Designing a minibinder against a pentapeptide repeat protein

The target was a pentapeptide repeat-containing protein from a Dadabacteria bacterium, possibly a single domain of it.

Target sequence: MRFTYFCPRLRFSDYHWRWDAVADSEHVSKVQEGTAAWNRWREEEPDVIPDLGWANLNGINLDGAVFAKSALKLAFCKGCSMVGADFSEANMRGVNLEGCDLRGAVFRSANLEGAHMLGADLTGADFAGANLKLANFDGAVLRDANLRGAKKLRASQLFHLKELGNLNVSDEILEKVKTQSPHLFE

The binder was a helical protein of 70 residues, starting from: MNVAERFLEEGDFSSASIFRLASYINEKGYQEIAGMILEAWLEKAEENLEEFEEKARSLAREFLELERKK

Backbone model:
């Protein structure tokens, strides 16, 4: 055996997570150039799957960016502007979208398990087919949003919204939200 | 007290607390530790909450030790 002693904490923190978590640095560099450059690259390289996992993208403007089928697992996107961005079929497990402007964003069939959308503006966003298991919507605005066809959504995830006017969601969930959080319907 | 010290004192493992902790650690430049905390939280769907809690405390302590040696 080549290794008779192993320091799990040092190896685990220094090597394993770095190799598994590091986004493709060229993809991170490209997205930081902004939406126009990013979208042009996506059109030029349609077979490349963007890898932005664990990337720190806090606070940038990515309005209209095409992230379809991209890997964004555990990415930090706190405070971004992403109006009209397309996340269709993206892997967004555990993504941090706290405080984002996501008006009109498309999340069709995205994996948003454990996504953190605290205080996000999701007005008009489309979650059809999205996996919303454990997603955090506390303080979010879901006015005109579509949650019909979302998977693993529980009514309790919607009890602490900032606003939900004209939310498209199943009647079963809507009734539970109205019972628990009637102030959202005043 | 900083966000990590408060987390260890209060022991709040709600999603909001965990993301607040990870965000703070990431802002300090320790994105690997922040990511490990969130990955462990996501894996709690495997239903081993005590193991997650122990791992989250351990990672928060590791962050604080690295900060102290800075």
């Amino acid at each position: 055996m080549r290794f008779t002693y192993f320091c799990p904490r040092l190896r685990f923190s220094d090597y394993h997570w770095r190799w598994d978590a590091v986004a493709d640095s060229e993809h991170v560099s490209k997205v930081q150039e902004g939406t126009a450059a990013w979208n042009r690259w996506r059109e030029e390289e349609p077979d490349v799957i963007p890898d932005l996992g664990w990337a720190n993208l806090n606070g940038i403007n990515l309005d209209g960016a095409v992230f379809a089928k991209s890997a964004l697992k555990l990415a930090f996107c706190k405070g971004c502007s992403m109006v009209g961005a397309d996340f269709s079929e993206a892997n967004m497990r555990g993504v941090n979208l706290e405080g984002c402007d996501l008006r009109g964003a498309v999340f069709r069939s995205a994996n948003l398990e454990g996504a953190h959308m605290l205080g996000a503006d999701l007005t008009g966003a489309d979650f059809a087919g999205a996996n919303l298991k454990l997603a955090n919507f506390d303080g979010a605005v879901l006015r005109d949003a579509n949650l019909r066809g979302a998977k693993k959504l529980r009514a309790s995830q919607l009890f602490h919204l900032k606003e939900l006017g004209n939310l498209n969601v199943s009647d079963e969930i809507l009734e539970k939200v109205k019972t628990q959080s009637p102030h959202l319907f005043e | 007290m900083n966000v990590a010290e408060r987390f260890l004192e209060e022991g709040d493992f709600s999603s909001a607390s965990i993301f607040r902790l990870a965000s703070y650690i990431n802002e300090k430049g320790y994105q690997e530790i922040a990511g490990m905390i969130l990955e462990a939280w996501l894996e709690k769907a495997e239903e081993n909450l005590e193991e997650f809690e122990e791992k989250a405390r351990s990672l928060a302590r590791e962050f604080l030790e690295l900060e102290r040696k800075k």

The site on the target consisted mostly of loops. It offered aromatic side chains (Phe12, Tyr15, Trp19, Trp54, Phe76), basic ones (Lys73, Lys78, Arg93, Lys133) and backbone at Gly94 and Gly114. All structures were computed, and every verdict on binding was a prediction from the modelled interface, not a measurement. Each trial made one substitution in the parent, the best design up to that point, and was compared with it.

1. A45L enlarged an alanine in binder helix 3 that had no steady contact with the target. Predicted binding was reduced, and the parent stayed. The variant could not be placed on the target with confidence, so there were no reliable contacts to explain the result. Leucine may simply have needed more room than the position offered.

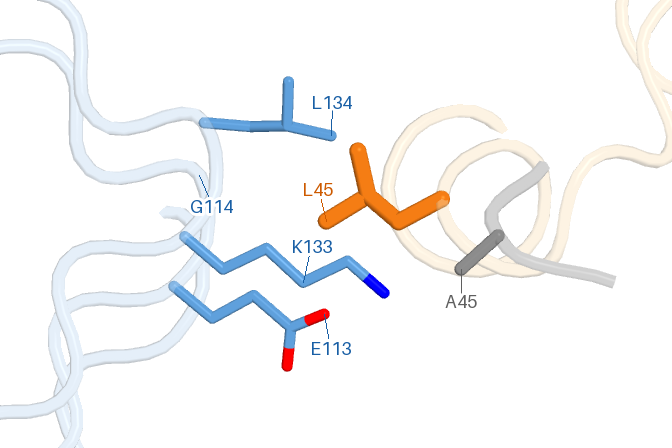
A45L near target Glu113, Gly114, Lys133 and Leu134, with the old side chain gray, the new one orange and target residues blue. In every panel, a dashed line is a polar contact in that particular model; some don't hold up in repeat predictions, and the text doesn't count them.

2. G35R replaced a helix 3 glycine that only grazed target Trp54 and Leu74. The modelled interaction got stronger, and this variant became the parent. Arg35 packed against Trp54 and hydrogen-bonded to its backbone, the binder shifted, and binder Glu43 gained a salt bridge to target Arg93. Arginine probably suited the spot because it can lie along an aromatic ring while donating hydrogen bonds. It also favors a helix more than glycine does.

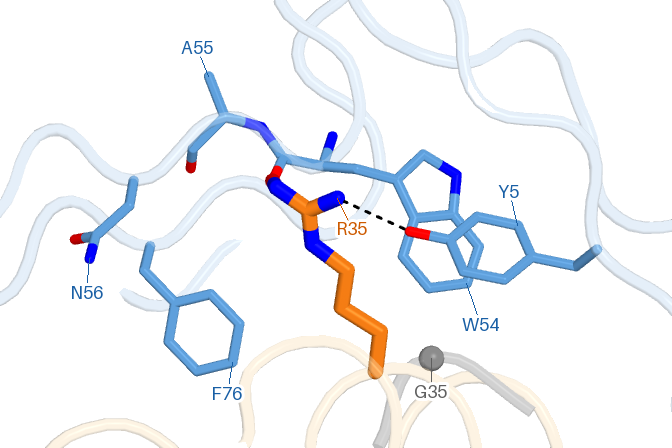
G35R with target Trp54, Ala55, Asn56 and Phe76.

3. K55L, in helix 4, exchanged a lysine that made no lasting contact with the target. Predicted affinity was higher, and the substitution was carried forward. The binder moved, but Leu55 had no steady target partner either, so the contacts did not explain the gain.

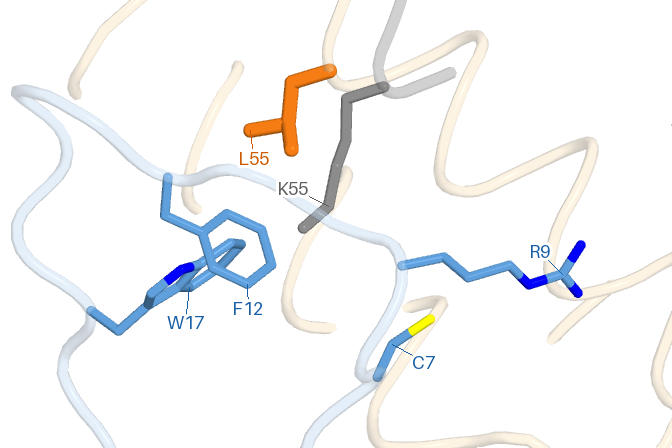
K55L with target Cys7, Arg9, Phe12 and Trp17.

4. M36E put an acid in place of a helix 3 methionine that packed on target Trp17 and Trp19. Predicted binding was essentially unchanged, and the parent was retained. Glu36 held no steady contact, and the binder settled differently. The methionine's packing seemed dispensable in this parent, perhaps because the shift compensated for its loss.

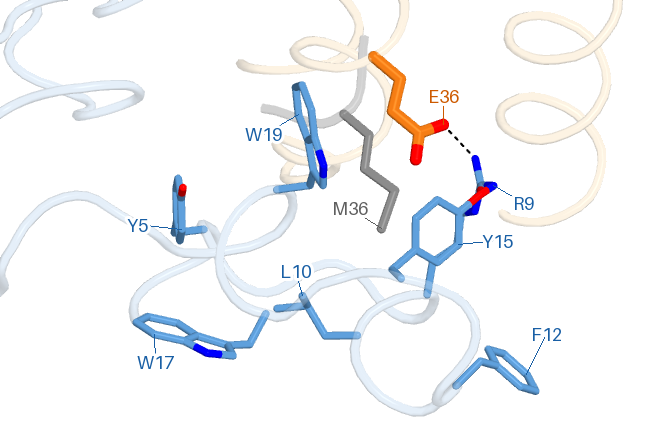
M36E with target Phe12, Tyr15, Trp17 and Trp19.

5. F19Y added a hydroxyl to a helix 2 phenylalanine that rested on target Gly94, Asn96 and His116. The variant was predicted to bind more weakly and was set aside. Tyr19 kept that packing and hydrogen-bonded to the backbone of target Gly94 and Gly114. However, binder Leu42 lost contact with target Glu113, and binder Glu43 lost its salt bridge to target Lys73. Accommodating the hydroxyl may have disturbed helix 3 more than the new bonds repaid.

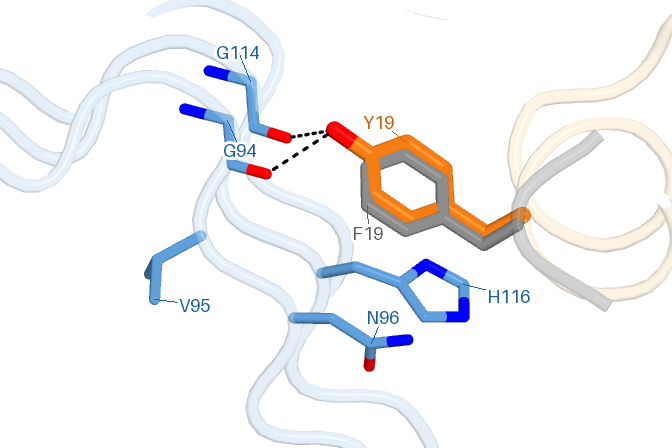
F19Y with target Gly94, Asn96, Gly114 and His116.

6. N26R lengthened a helix 2 residue that lay against target Phe76. Predicted binding was improved, giving a new parent. Arg26 still touched Phe76, but also packed on target Trp54 and hydrogen-bonded to its backbone. Binder Gln31 gained a hydrogen bond to the same tryptophan, and binder Ala34 and Leu38 packed against it. The longer side chain probably helped both helices close around Trp54.

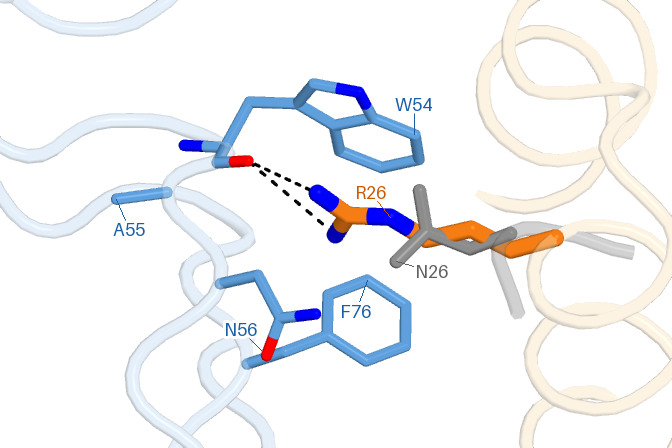
N26R with target Trp54, Ala55, Asn56 and Phe76.

7. A16K replaced a helix 2 alanine that lightly brushed target His116 and Asn136. Predicted affinity stayed about level, so alanine remained. Lys16 reached target Leu118, but a flexible side chain touching the rim of the site apparently added little.

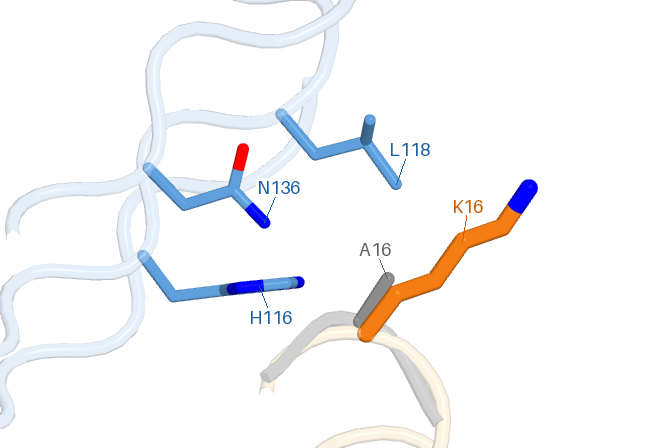
A16K with target His116, Leu118 and Asn136.

8. M36E was tried on the current parent, in which Met36 packed on target Phe12 and Trp19. The modelled interaction got weaker, and methionine was kept. Glu36 packed and formed a salt bridge with target Arg11, and the binder shifted. Binder Arg26 lost its packing on target Trp54, binder Gln31 its hydrogen bond to that residue, and binder Glu39 its salt bridge to target Lys73. The difference from trial 4 suggested that moving the binder became costly once it had a closer hold on Trp54.

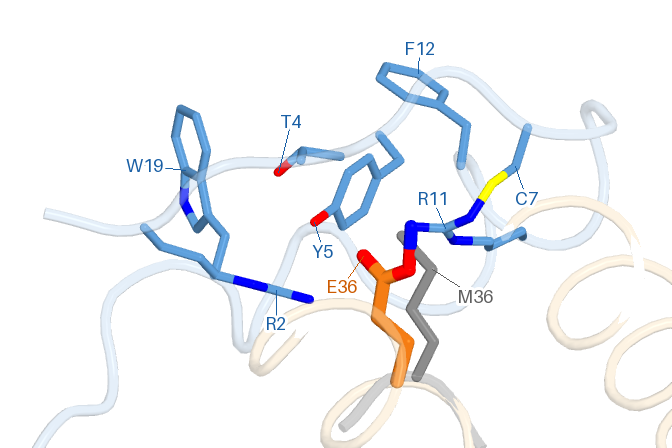
M36E with target Arg11, Phe12 and Trp19.

9. L55H changed the helix 4 leucine, which by now packed on target Phe12. The variant was inferior by the score and was dropped. His55 made only glancing contact with target Cys7 and Tyr15. Binder Ser15 lost its hydrogen bond to target Asn136, and binder Arg26 and Gln31 each loosened their hold on target Trp54. Since leucine outranked both lysine and histidine, this position probably preferred a nonpolar side chain.

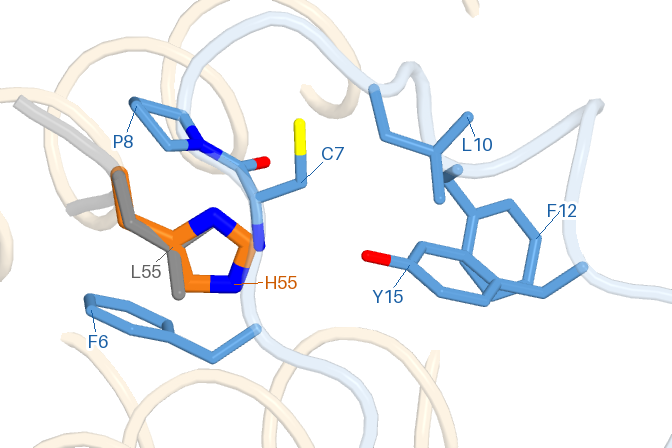
L55H with target Cys7, Phe12 and Tyr15.

10. R26M replaced the arginine that packed on target Trp54 and Phe76 and hydrogen-bonded to the Trp54 backbone. Predicted affinity was lower, so arginine stayed. Met26 touched only Phe76, as asparagine had. The binder shifted, its Gln31 and Ala34 let go of Trp54, and its Glu39 traded target Trp19 for Trp54. Length alone seemed insufficient here, which pointed to arginine's flat, hydrogen-bonding tip as the useful feature.

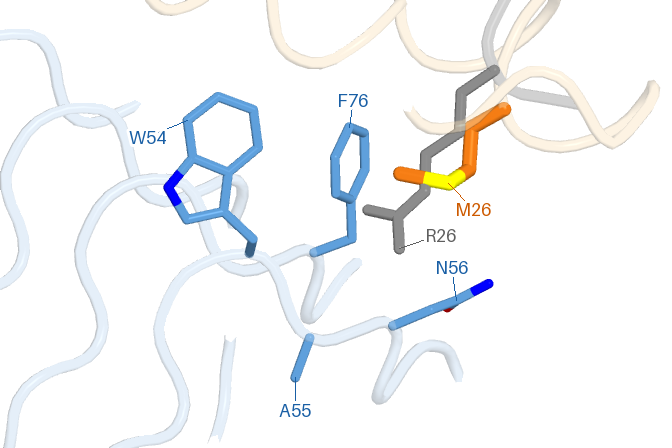
R26M with target Trp54, Ala55, Asn56 and Phe76.

11. Q31D put a shorter, acidic residue in place of a helix 3 glutamine that hydrogen-bonded to target Trp54. The variant was predicted to bind much more tightly and became the parent. Asp31 both hydrogen-bonded to Trp54 and packed against it. Binder Ser23 gained a hydrogen bond to target Lys78, while binder Leu38 left target Leu74. A compact hydrogen-bond acceptor may have allowed a closer fit, though these modest changes only partly explained so large a gain.

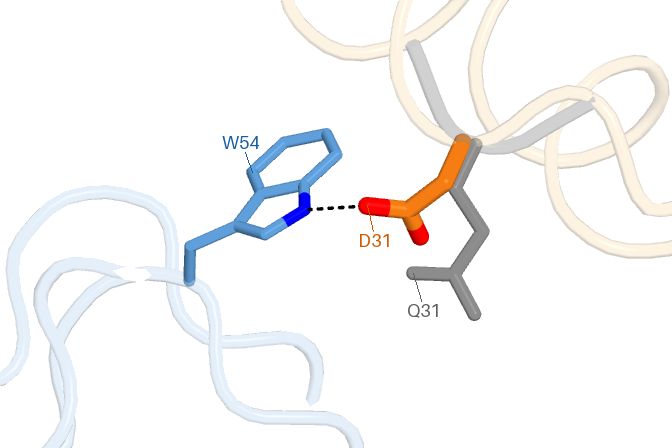
Q31D with target Trp54.

12. L42M exchanged a helix 3 leucine that packed on target Leu74, Arg93 and Gly94. Predicted binding was sharply reduced, and leucine was retained. Met42 touched the same residues, and binder Ser15 and Leu38 gained packing on target Asn136 and Leu74, respectively. Yet the links from binder Ser23 to target Lys78 and from binder Glu43 to target Lys73 disappeared. Leucine's branched shape may have seated the helix better, but the contacts did not fully account for the size of the drop.

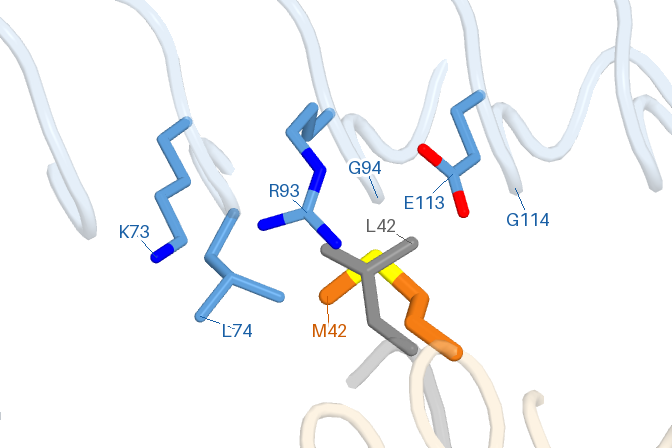
L42M with target Lys73, Leu74, Arg93 and Gly94.

13. E50D shortened a helix 4 glutamate that had no steady target partner. The modelled interaction was about as strong as before, and the parent stood. Asp50 found no partner either, as might be expected for a conservative change outside the interface.

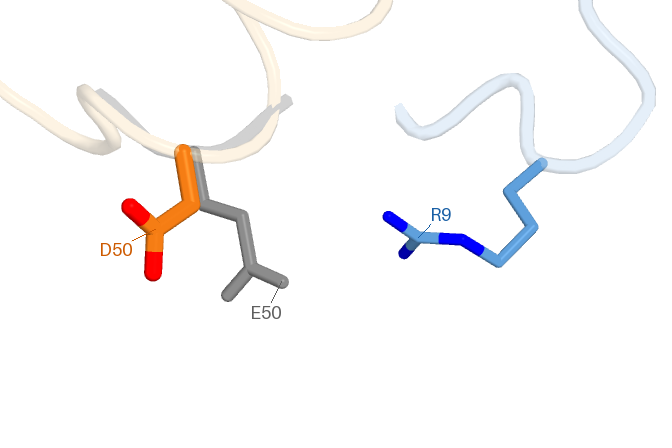
E50D with target Arg9.

14. I33L moved the branch point of a helix 3 side chain that lacked any persistent target contact. Predicted binding hardly changed, and the substitution was not kept. Leu33 packed on target Tyr5, binder Met36 reached target Phe3 and Trp17, and binder Leu59 touched target Leu10. Extra packing on this part of the target apparently brought little benefit.

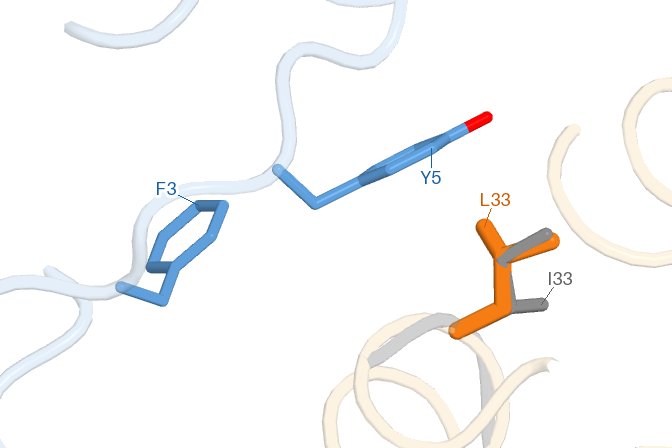
I33L with target Phe3 and Tyr5.

15. S23D placed a charge on helix 2, where serine hydrogen-bonded to target Lys78. The variant was predicted to bind more weakly, leaving the parent in place. Asp23 formed a salt bridge with Lys78, and binder Leu38 regained target Leu74, so the contacts did not explain the loss. Possibly the new acid competed with binder Glu27 for the same lysine, or was costly to strip of water.

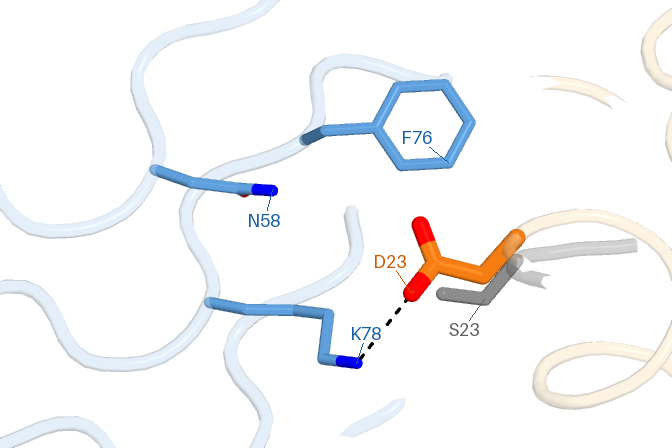
S23D with target Asn58, Phe76 and Lys78.

The best design was the one made in trial 11, carrying N26R, Q31D, G35R and K55L. Its interface was modelled with confidence, and its predicted binding was far stronger than that of the starting design.

Final sequence: MNVAERFLEEGDFSSASIFRLASYIREKGYDEIARMILEAWLEKAEENLEEFEELARSLAREFLELERKK

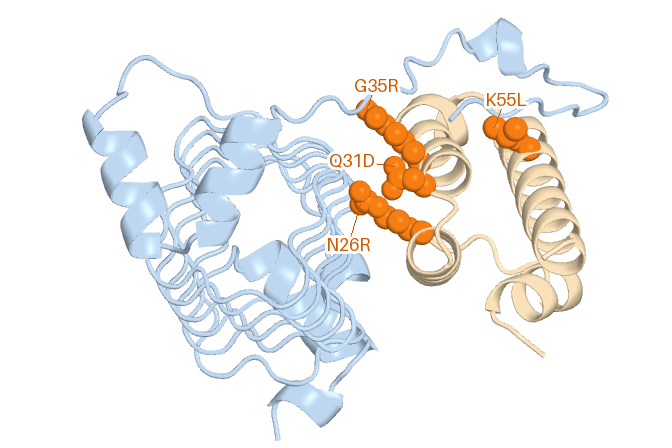
The final complex, with the target pale blue, the binder pale orange and side chains that differ from the start as orange spheres.

The predictions favored a binder that gathered around target Trp54, with arginine at binder positions 26 and 35, aspartate at 31, and Ala34 and Leu38 packing alongside. They favored phenylalanine at 19 and leucine at 42 against the surface around target Gly94. Nonpolar Met36 and Leu55 suited the patch formed by target Leu10, Phe12, Tyr15 and Trp19. Binder Glu27, Glu39, Glu43 and Glu46 paired with the target's basic residues, although these glutamates were never varied, and neutral serine was preferred at 23.

The predictions disfavored leucine at binder position 45, tyrosine at 19, methionine at 26 or 42, histidine at 55, and an acid at 23 or, once Trp54 was closely held, at 36. The changes at 16, 33 and 50 made little difference. A new hydrogen bond or salt bridge did not by itself raise predicted affinity, and often came at the expense of contacts elsewhere.